# Side-chain replacements in a minibinder for a Cryptococcus CND01770-like protein

The target is the CND01770-like protein from Cryptococcus.

Target sequence: MYIPNVQNIIAAGLALTGAYTSTVSSGKILDYAVEKCIDKEGNHRCSKPFAVTKSTCYEIKWSTNGKISHTTAEVRDAGSNELVFYRDTDGEWTPDKNELVYVDFKPKVWGQGNSTVEYEVITCK

Starting binder sequence: DELEEELAARLFEIVKNWSREHLEEQYRNLERSLRENGGGDPDSRRFLRRLAQARVAALRYLAAQQ

Backbone model:
């Protein structure tokens, strides 16, 4: 019995579903409640920057160590640091231009050590 | 032309300190996203082209540091 390679399996799966999502950015950010975003390479509190395209729907999901309702996800332009989109809970947005962005997670209460956030940005279905 | 080169230069300043792997991943993600949207509009294709130019410049910059 011949076992198909990974590319054949992936292609067959996509054809059968007719729709799929793609992960555009994901990560685990340590100490997000203690420090401000230090740099744009995914150090403390900030995601690594990633590309988004005009008119594509993106969904952001995240969880914290137990306090989701106390954290705002801010999507910001990587060049200007201007706010592009924000949510207090999981949400979707559709950019109005092509740009490089990052996510800045802002806790309601600062100063807590050992706070973490795990997040994922995916295309919508 | 000069406007497209200016966009590529601005993109380079953003991505020049990214790892090669991260830059390539973001290029692939963008290309996939545009393909899924019917090949993208002209502005989106220009952005992909300029990101590709910034990618080449960033790789040369990283190589020159050694």
């Amino acid at each position: 019995m011949y076992i198909p390679n990974v590319q054949n399996i992936i292609a067959a799966g996509l054809a059968l579903t007719g729709a799929y999502t793609s992960t555009v950015s994901s990560g685990k950010i340590l100490d997000y409640a203690v420090e401000k975003c230090i740099d744009k390479e995914g150090n403390h509190r900030c995601s690594k920057p990633f590309a988004v395209t005009k008119s594509t729907c993106y969904e952001i999901k995240w969880s914290t160590n137990g306090k989701i309702s106390h954290t705002t996800a801010e999507v910001r332009d990587a060049g200007s640091n201007e706010l592009v989109f924000y949510r207090d809970t999981d949400g979707e947005w559709t950019p109005d231009k092509n740009e490089l962005v990052y996510v800045d997670f802002k806790p309601k209460v600062w100063g807590q050590g050992n706070s973490t956030v795990e997040y994922e940005v995916i295309t919508c279905k | 032309d000069e406007l497209e080169e200016e966009l590529a230069a601005r993109l380079f300043e953003i991505v020049k300190n990214w790892s090669r792997e991260h830059l390539e991943e973001q290029y692939r993600n963008l290309e996939r996203s545009l393909r899924e949207n019917g090949g993208g509009d002209p502005d989106s294709r220009r952005f992909l082209r300029r990101l590709a130019q910034a990618r080449v410049a960033a790789l040369r910059y990283l190589a020159a540091q050694q």

All structures here are predicted, and every verdict on binding is computed from them rather than measured.

## Trial 1

Asn17Gly/Leu30Ala/Ser33Leu alters a binder loop and helix 2. Asn17, in the loop, has no lasting target contact, while Leu30 rests against target Thr53 and Ser33 hydrogen-bonds to it.

The modelled interaction gets stronger, and this variant becomes the parent sequence. Leu33 lies against target Thr56, Tyr58 and Thr123, Ala30 only grazes target Ala51 and Thr53, and Gly17 makes no steady contact. Elsewhere, binder Arg32 gains a hydrogen bond to target Ser22, and binder Phe47 loses contact with target Leu100. Leucine plausibly suits the threonine methyl groups and tyrosine ring, though no single replacement can take the credit.

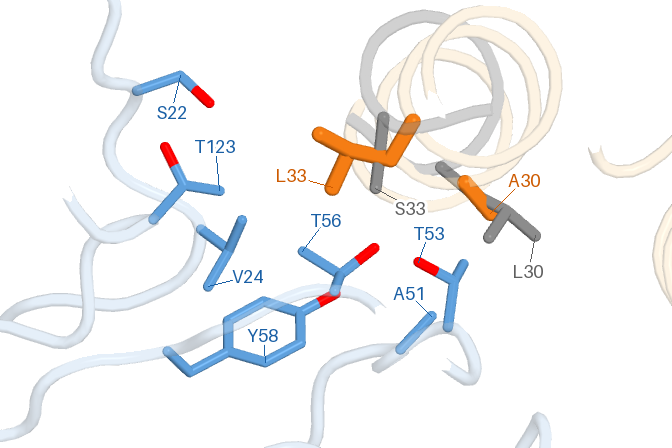
Ser33Leu and Leu30Ala near target Thr53, Thr56, Tyr58 and Thr123, with old side chains gray, new ones orange and target residues blue. Each close-up shows one of several predicted models, with close polar atoms joined by dashes; the text follows the consensus of the predictions, so the two can differ.

## Trial 2

Asp43Glu/Ser44Asp changes neighbors in binder helix 3. Asp43 brushes target Lys54 and Asn98, and Ser44 hydrogen-bonds to that same asparagine.

Predicted affinity is higher, so both replacements enter the parent sequence. Asp44 keeps the hydrogen bond, and Glu43 only skims target Asn98. Binder Leu33 gains contact with target Thr53 and binder Asn37 bonds to the backbone of target Lys54, while binder Trp18 loses target Leu100. The benefit may come from these small adjustments, since neither new side chain adds a contact.

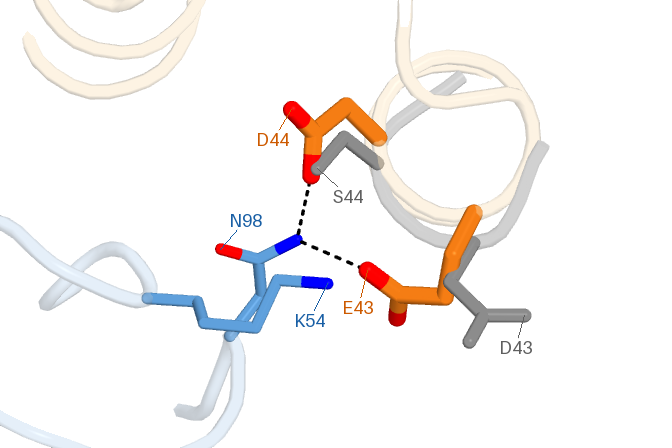
Asp43Glu/Ser44Asp beside target Lys54 and Asn98.

## Trial 3

Leu7Glu/Glu31Met/Arg55Tyr places a replacement in each binder helix. None of the old residues touches the target consistently.

The variant underperforms in silico by a wide margin and is set aside. The binder shifts, with Glu7 just reaching target Ala19. Binder Gln26 loses its bond to the backbone of target Ala51, and binder Leu33 leaves target Thr53 and Thr123. Positions outside the interface may matter because they influence how the helices sit together.

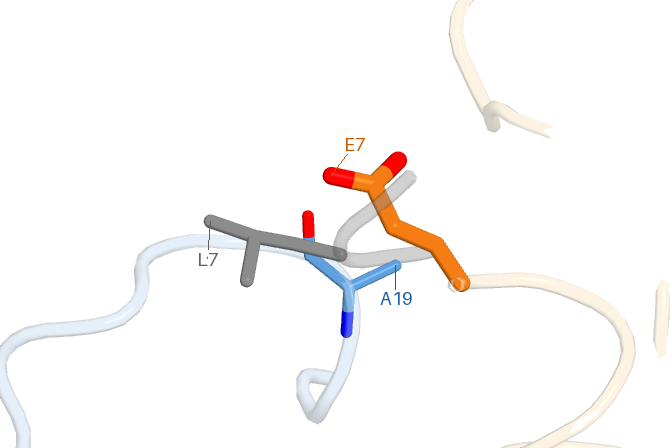
Leu7Glu near target Ala19, with the old binder laid onto the new pose.

## Trial 4

His22Phe/Leu34Phe puts two phenyl rings on binder helix 2. His22 leans on target Lys48 and hydrogen-bonds to the backbone of target Pro49, while Leu34 contacts target Thr53 and Asn98.

The pair is predicted to impair binding severely, and the parent sequence stays. The binder cannot be placed reliably, so its new contacts are unknown. Phenylalanine cannot make histidine's hydrogen bond and may be too bulky at position 34.

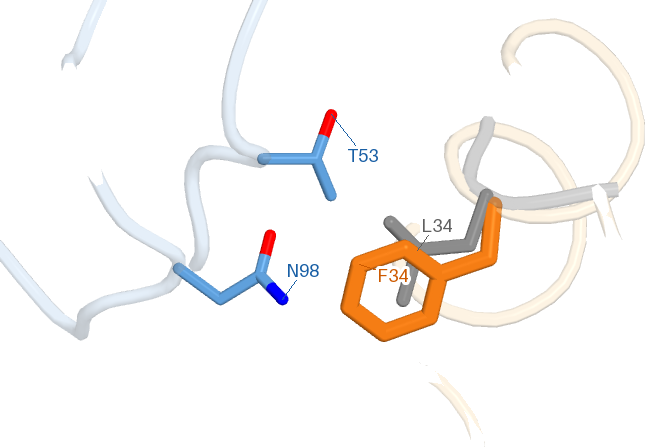
Leu34Phe near target Thr53 and Asn98, overlaid on the parent pose.

## Trial 5

In Ile14Arg/Leu33Ser, two nonpolar binder residues become polar. Ile14, on helix 1, sits against target Ala78, Gly79 and Leu100, and Leu33 covers target Thr53 and Thr123.

Predicted affinity is far lower, and the pair is dropped. No dependable complex emerges, but arginine probably fits poorly on a nonpolar patch, and serine would cover less surface than leucine.

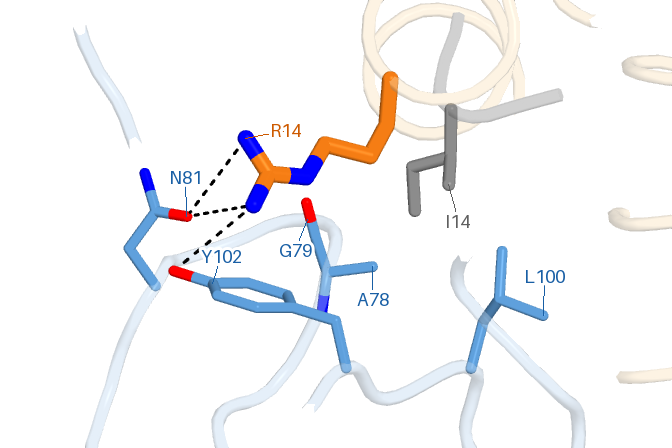
Ile14Arg among target Ala78, Gly79, Asn81, Leu100 and Tyr102.

## Trial 6

Ala30Leu/Glu43Trp enlarges two binder side chains that make only glancing contacts: Ala30 with target Ala51 and Thr53, and Glu43 with target Asn98.

The modelled interaction gets much weaker, so neither is kept. The binder's placement is uncertain. Leucine at 30 might crowd Leu33, a helical turn away, or tryptophan might be ill suited to the polar surroundings of position 43.

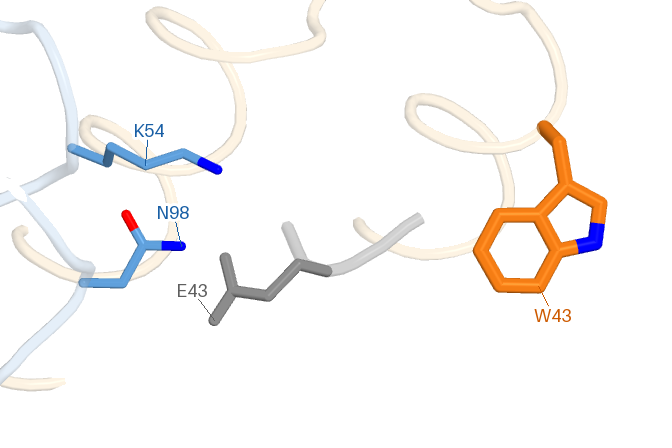
Glu43Trp near target Lys54 and Asn98, overlaid on the parent pose.

## Trial 7

Asn29Phe/Leu33His brings aromatic rings to successive turns of binder helix 2. Asn29 lightly touches target Thr23 and Val24, while Leu33 rests on target Thr53 and Thr123.

This variant greatly underperforms the parent sequence in silico and is discarded. Without a trustworthy pose, one can only infer that polar, flat histidine imitates leucine poorly, or that phenylalanine lacks room.

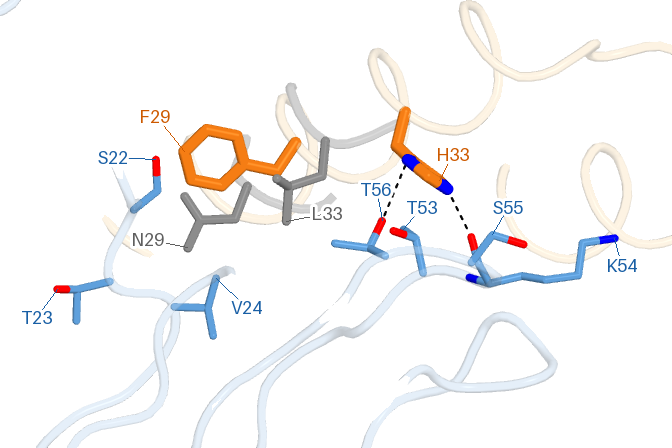
Asn29Phe/Leu33His with target Thr23, Val24, Thr53 and Thr56.

## Trial 8

Val15Thr/Leu33Thr/Asp41Glu spans binder helices 1 and 2 and a loop. Val15 grazes target Leu100, Leu33 meets target Thr53 and Thr123, and Asp41 forms a salt bridge with target Lys54.

Predicted affinity is much lower, leaving the parent sequence unchanged. The new contacts are unresolved. Threonine is shorter and more polar than leucine and less favorable in helices, while glutamate keeps aspartate's charge but could misplace it.

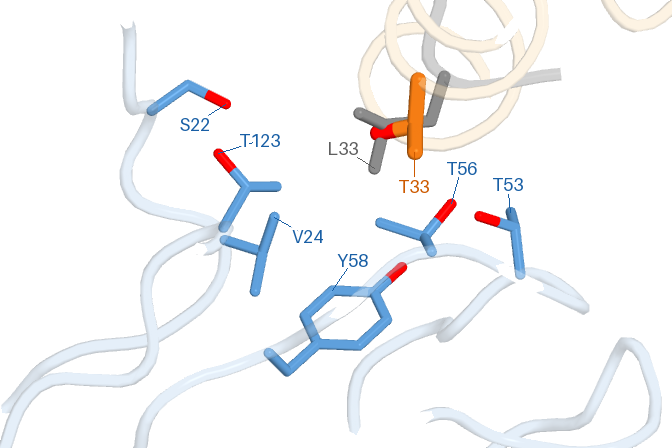
Leu33Thr near target Thr53, Thr56, Tyr58 and Thr123, overlaid on the parent pose.

## Trial 9

Gln26Tyr is a single replacement in binder helix 2. The glutamine lies against target Phe50 and hydrogen-bonds to the backbone of target Ala51, both in a strand.

Tyrosine is predicted to impair binding greatly and is not retained. No convincing pose is found. A large, rigid ring probably cannot put its hydroxyl where glutamine's amide meets the backbone.

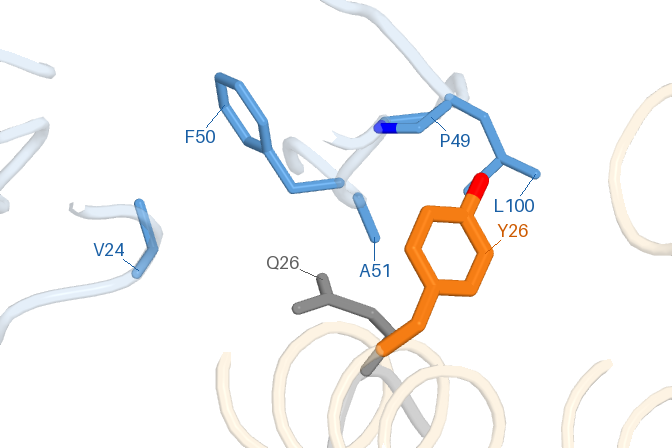
Gln26Tyr near target Phe50 and Ala51, overlaid on the parent pose.

## Trial 10

Next comes Leu33Lys/Leu34Val/Asp44Thr. Both binder leucines touch target Thr53, with Leu33 also reaching target Thr123 and Leu34 target Asn98. Binder Asp44 hydrogen-bonds to that asparagine.

The modelled interaction gets far weaker, and the parent sequence stands. The complex is poorly defined, but burying lysine's charge or shortening the side chain at 34 could spoil the packing. Threonine's part cannot be separated out.

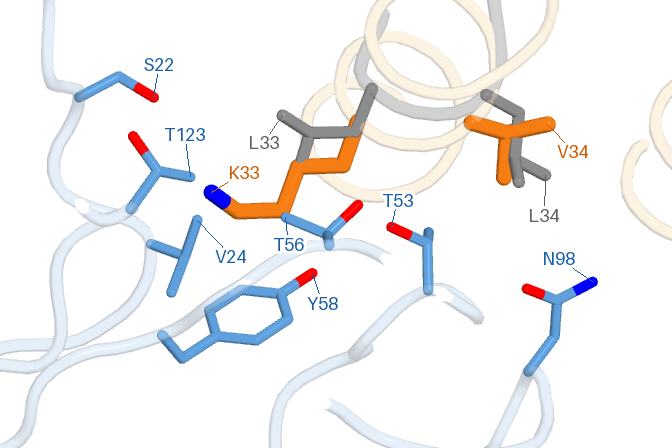
Leu33Lys and Leu34Val near target Thr53, Asn98 and Thr123, overlaid on the parent pose.

## Trial 11

Ile14Ser/Leu33Val shrinks two binder side chains. Ile14 contacts target Ala78, Gly79 and Leu100, and Leu33 contacts target Thr53 and Thr123.

In silico the pair underperforms badly and is left behind. No reliable arrangement is predicted. Serine would give up nonpolar contact, and valine, although hydrophobic, may lack leucine's reach.

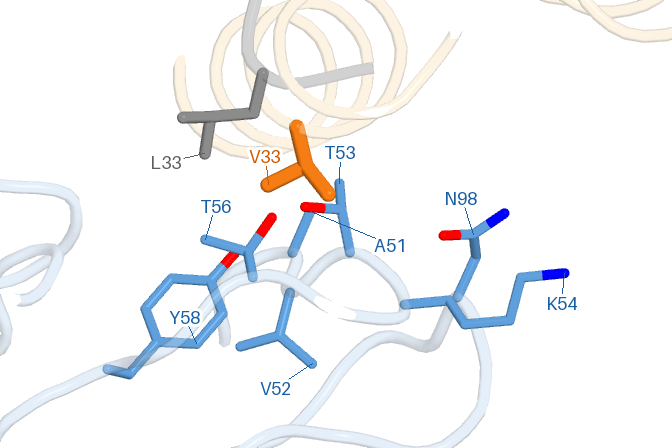
Leu33Val with target Thr53, Thr56 and Tyr58.

## Trial 12

Leu34Phe/Asp44Glu enlarges two binder residues around target Asn98. Leu34 presses against it and target Thr53, while Asp44 forms a hydrogen bond with the asparagine.

Predicted affinity is sharply lower, and neither replacement goes forward. The pose is uncertain. Phenylalanine at 34 also appears in trial 4, which suggests limited room there, though another replacement accompanies it each time.

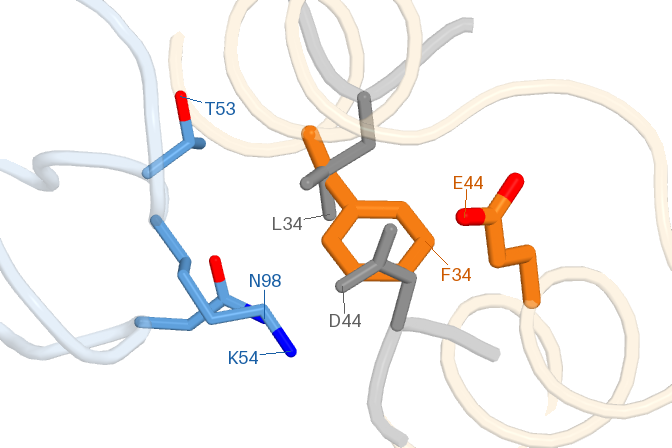
Leu34Phe/Asp44Glu near target Thr53, Lys54 and Asn98, overlaid on the parent pose.

## Trial 13

His22Glu/Glu43Asp/Arg46Glu makes the binder more negative. His22 contacts target Lys48 and bonds to the backbone of target Pro49. In helix 3, Glu43 skims target Asn98 and Arg46 has no regular target partner.

The set is predicted to impair binding heavily and is rejected. No credible pose results. Despite the nearby lysine, glutamate at 22 may be unsuitable because it cannot donate a hydrogen bond to proline's carbonyl.

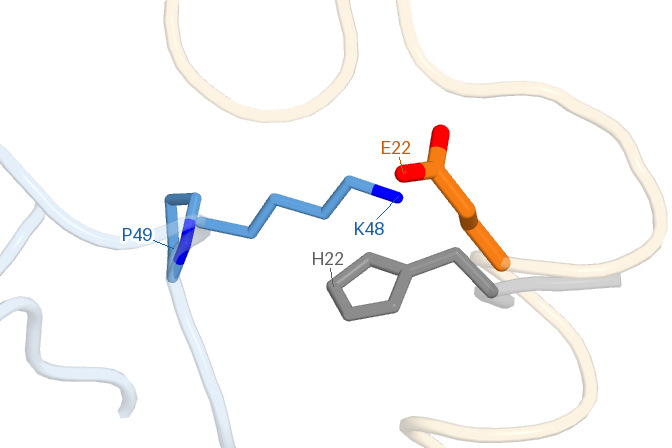
His22Glu near target Lys48 and Pro49, overlaid on the parent pose.

## Trial 14

Leu34Thr/Phe47Gln makes two binder positions more polar. Leu34 touches target Thr53 and Asn98, and Phe47, on helix 3, lies across target Asn98 and Glu99.

The modelled interaction gets markedly weaker, so the parent sequence is kept. The new contacts cannot be assigned. Even polar target residues offer carbon surfaces, which the original hydrophobic side chains probably cover better.

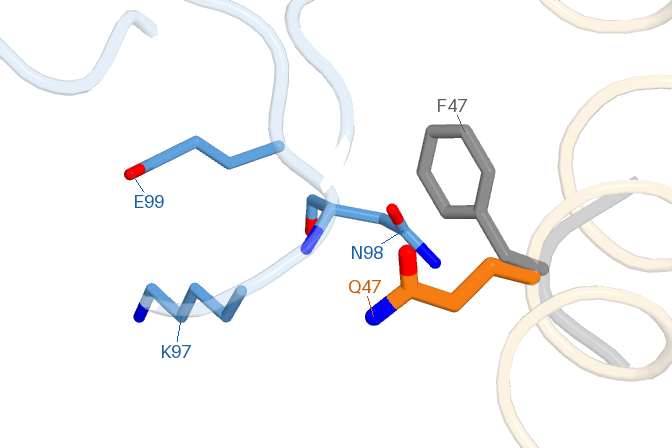
Phe47Gln near target Lys97, Asn98 and Glu99, overlaid on the parent pose.

## Trial 15

Leu34Ala/Asn37Leu alters the end of binder helix 2. Leu34 sits on target Thr53 and Asn98, while Asn37 hydrogen-bonds to target Thr56 and the backbone of target Lys54.

With far lower predicted affinity, this variant is also dropped. Its placement is unclear, but alanine may leave a gap, and leucine's side chain cannot replace asparagine's hydrogen bonds.

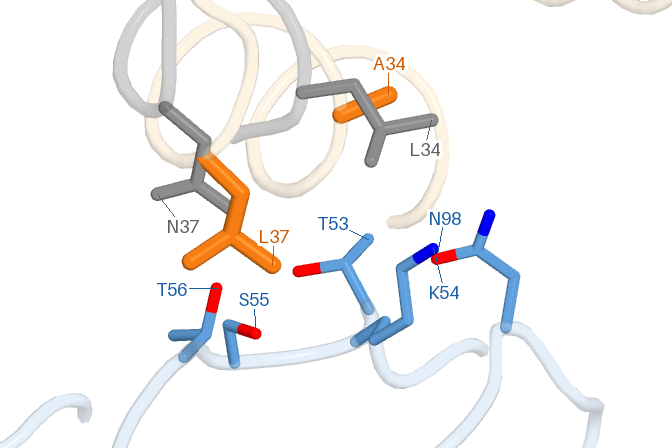
Leu34Ala/Asn37Leu near target Thr53, Lys54, Thr56 and Asn98, overlaid on the parent pose.

## Trial 16

Gln26Ile returns to the binder glutamine that touches target Phe50 and bonds to the backbone of target Ala51.

Isoleucine underperforms drastically in silico, and glutamine stays. The prediction settles on no clear pose. Both isoleucine and tyrosine could in principle pack against a phenylalanine, so the missing amide is a likely common cause.

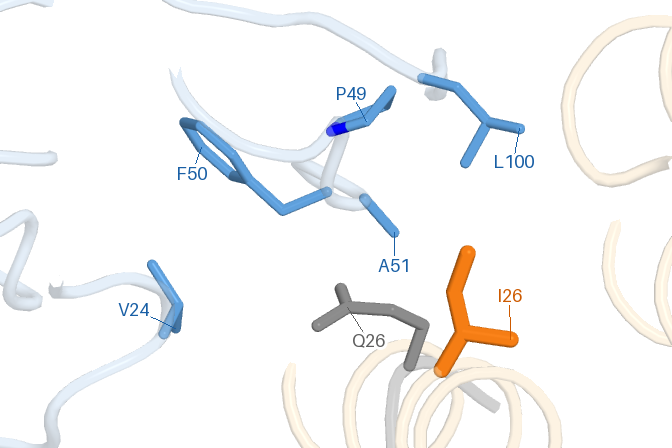
Gln26Ile near target Phe50 and Ala51, overlaid on the parent pose.

## Trial 17

Phe47Tyr adds a hydroxyl to the binder ring that rests on target Asn98 and Glu99.

This small addition is predicted to impair binding severely and is not adopted. There is no reliable pose to explain why. The hydroxyl might clash or be buried without a partner.

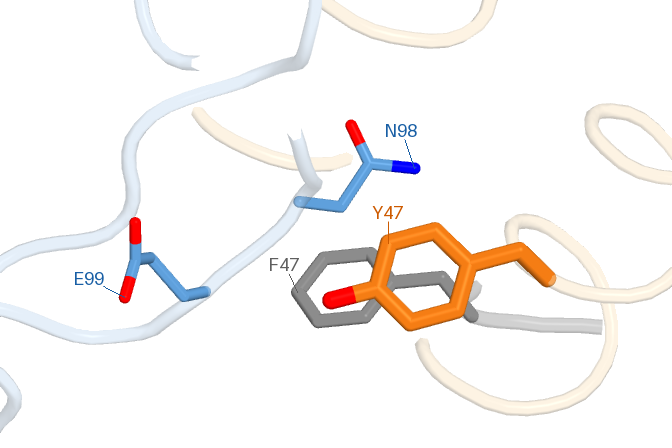
Phe47Tyr near target Asn98 and Glu99, overlaid on the parent pose.

## Trial 18

Ile14Arg now appears alone, replacing the binder side chain that covers target Ala78, Gly79 and Leu100.

The modelled interaction gets much weaker, and isoleucine remains. The binder again has no well-defined position. This replacement is therefore damaging even without Leu33Ser, presumably because it brings a long, charged side chain to a nonpolar surface.

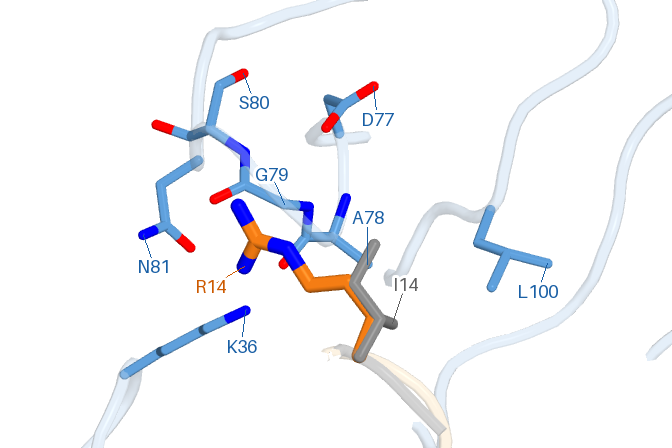
Ile14Arg with target Asp77, Ala78, Gly79 and Leu100.

## Trial 19

Asp44Ser restores the starting residue in binder helix 3, where aspartate hydrogen-bonds to target Asn98.

The variant outperforms the parent sequence in silico and takes its place. Ser44 keeps that bond, although binder Asn37 loses its bond to the backbone of target Lys54, so the contacts do not explain the gain. The result differs from the trial 1 design only by Asp43Glu, which points to glutamate as the useful replacement in trial 2.

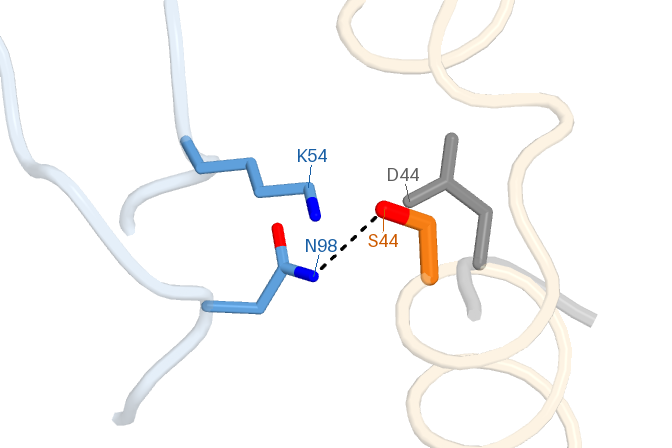
Asp44Ser beside target Lys54 and Asn98.

## What this target wants from a binder

The best design in the series comes from trial 19. It carries Asn17Gly/Leu30Ala/Ser33Leu/Asp43Glu, its interface is modelled with confidence, and its predicted affinity is far higher than that of the starting binder.

Final sequence: DELEEELAARLFEIVKGWSREHLEEQYRNAERLLRENGGGDPESRRFLRRLAQARVAALRYLAAQQ

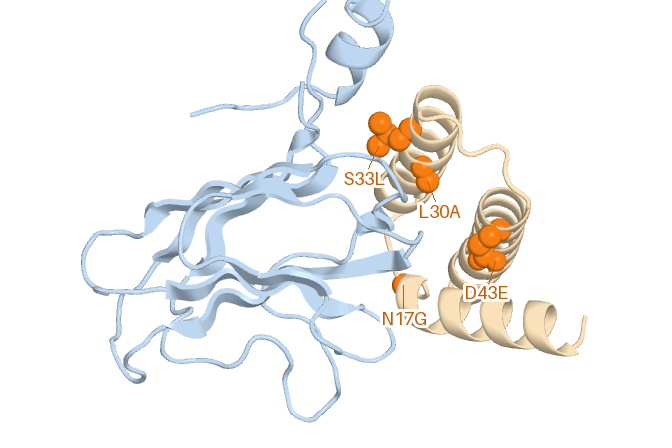
The final complex, with the target pale blue, the binder pale orange and side chains that differ from the start as orange spheres.

The predictions favor aliphatic binder residues at 11 and 14 against target Leu100, with Ile14 also covering target Ala78 and Gly79. They favor leucines at 33 and 34 around target Thr53, the first extending to target Thr56 and Thr123 and the second to target Asn98. Binder Phe47 supplies an unsubstituted ring against target Asn98 and Glu99, and binder Trp18 rests on target Pro49.

The favored polar contacts join binder His22 and Gln26 to the target backbone at Pro49 and Ala51. Binder Arg32, Asn37 and Ser44 hydrogen-bond to target Ser22, Thr56 and Asn98, respectively, and binder Asp41 pairs with target Lys54. On the binder, glutamate is preferred to aspartate at 43, and serine to aspartate at 44. Leu11, Trp18 and Arg32 are never varied, so their roles rest on modelled contacts alone.

The predictions argue most directly against arginine at binder position 14, tyrosine or isoleucine at 26, and tyrosine at 47. Combined replacements suggest, less firmly, avoiding shorter or polar residues at 33 and 34, a ring at 34, and loss of hydrogen bonding at 22 or 37, and they counsel care even at helix positions that do not touch the target.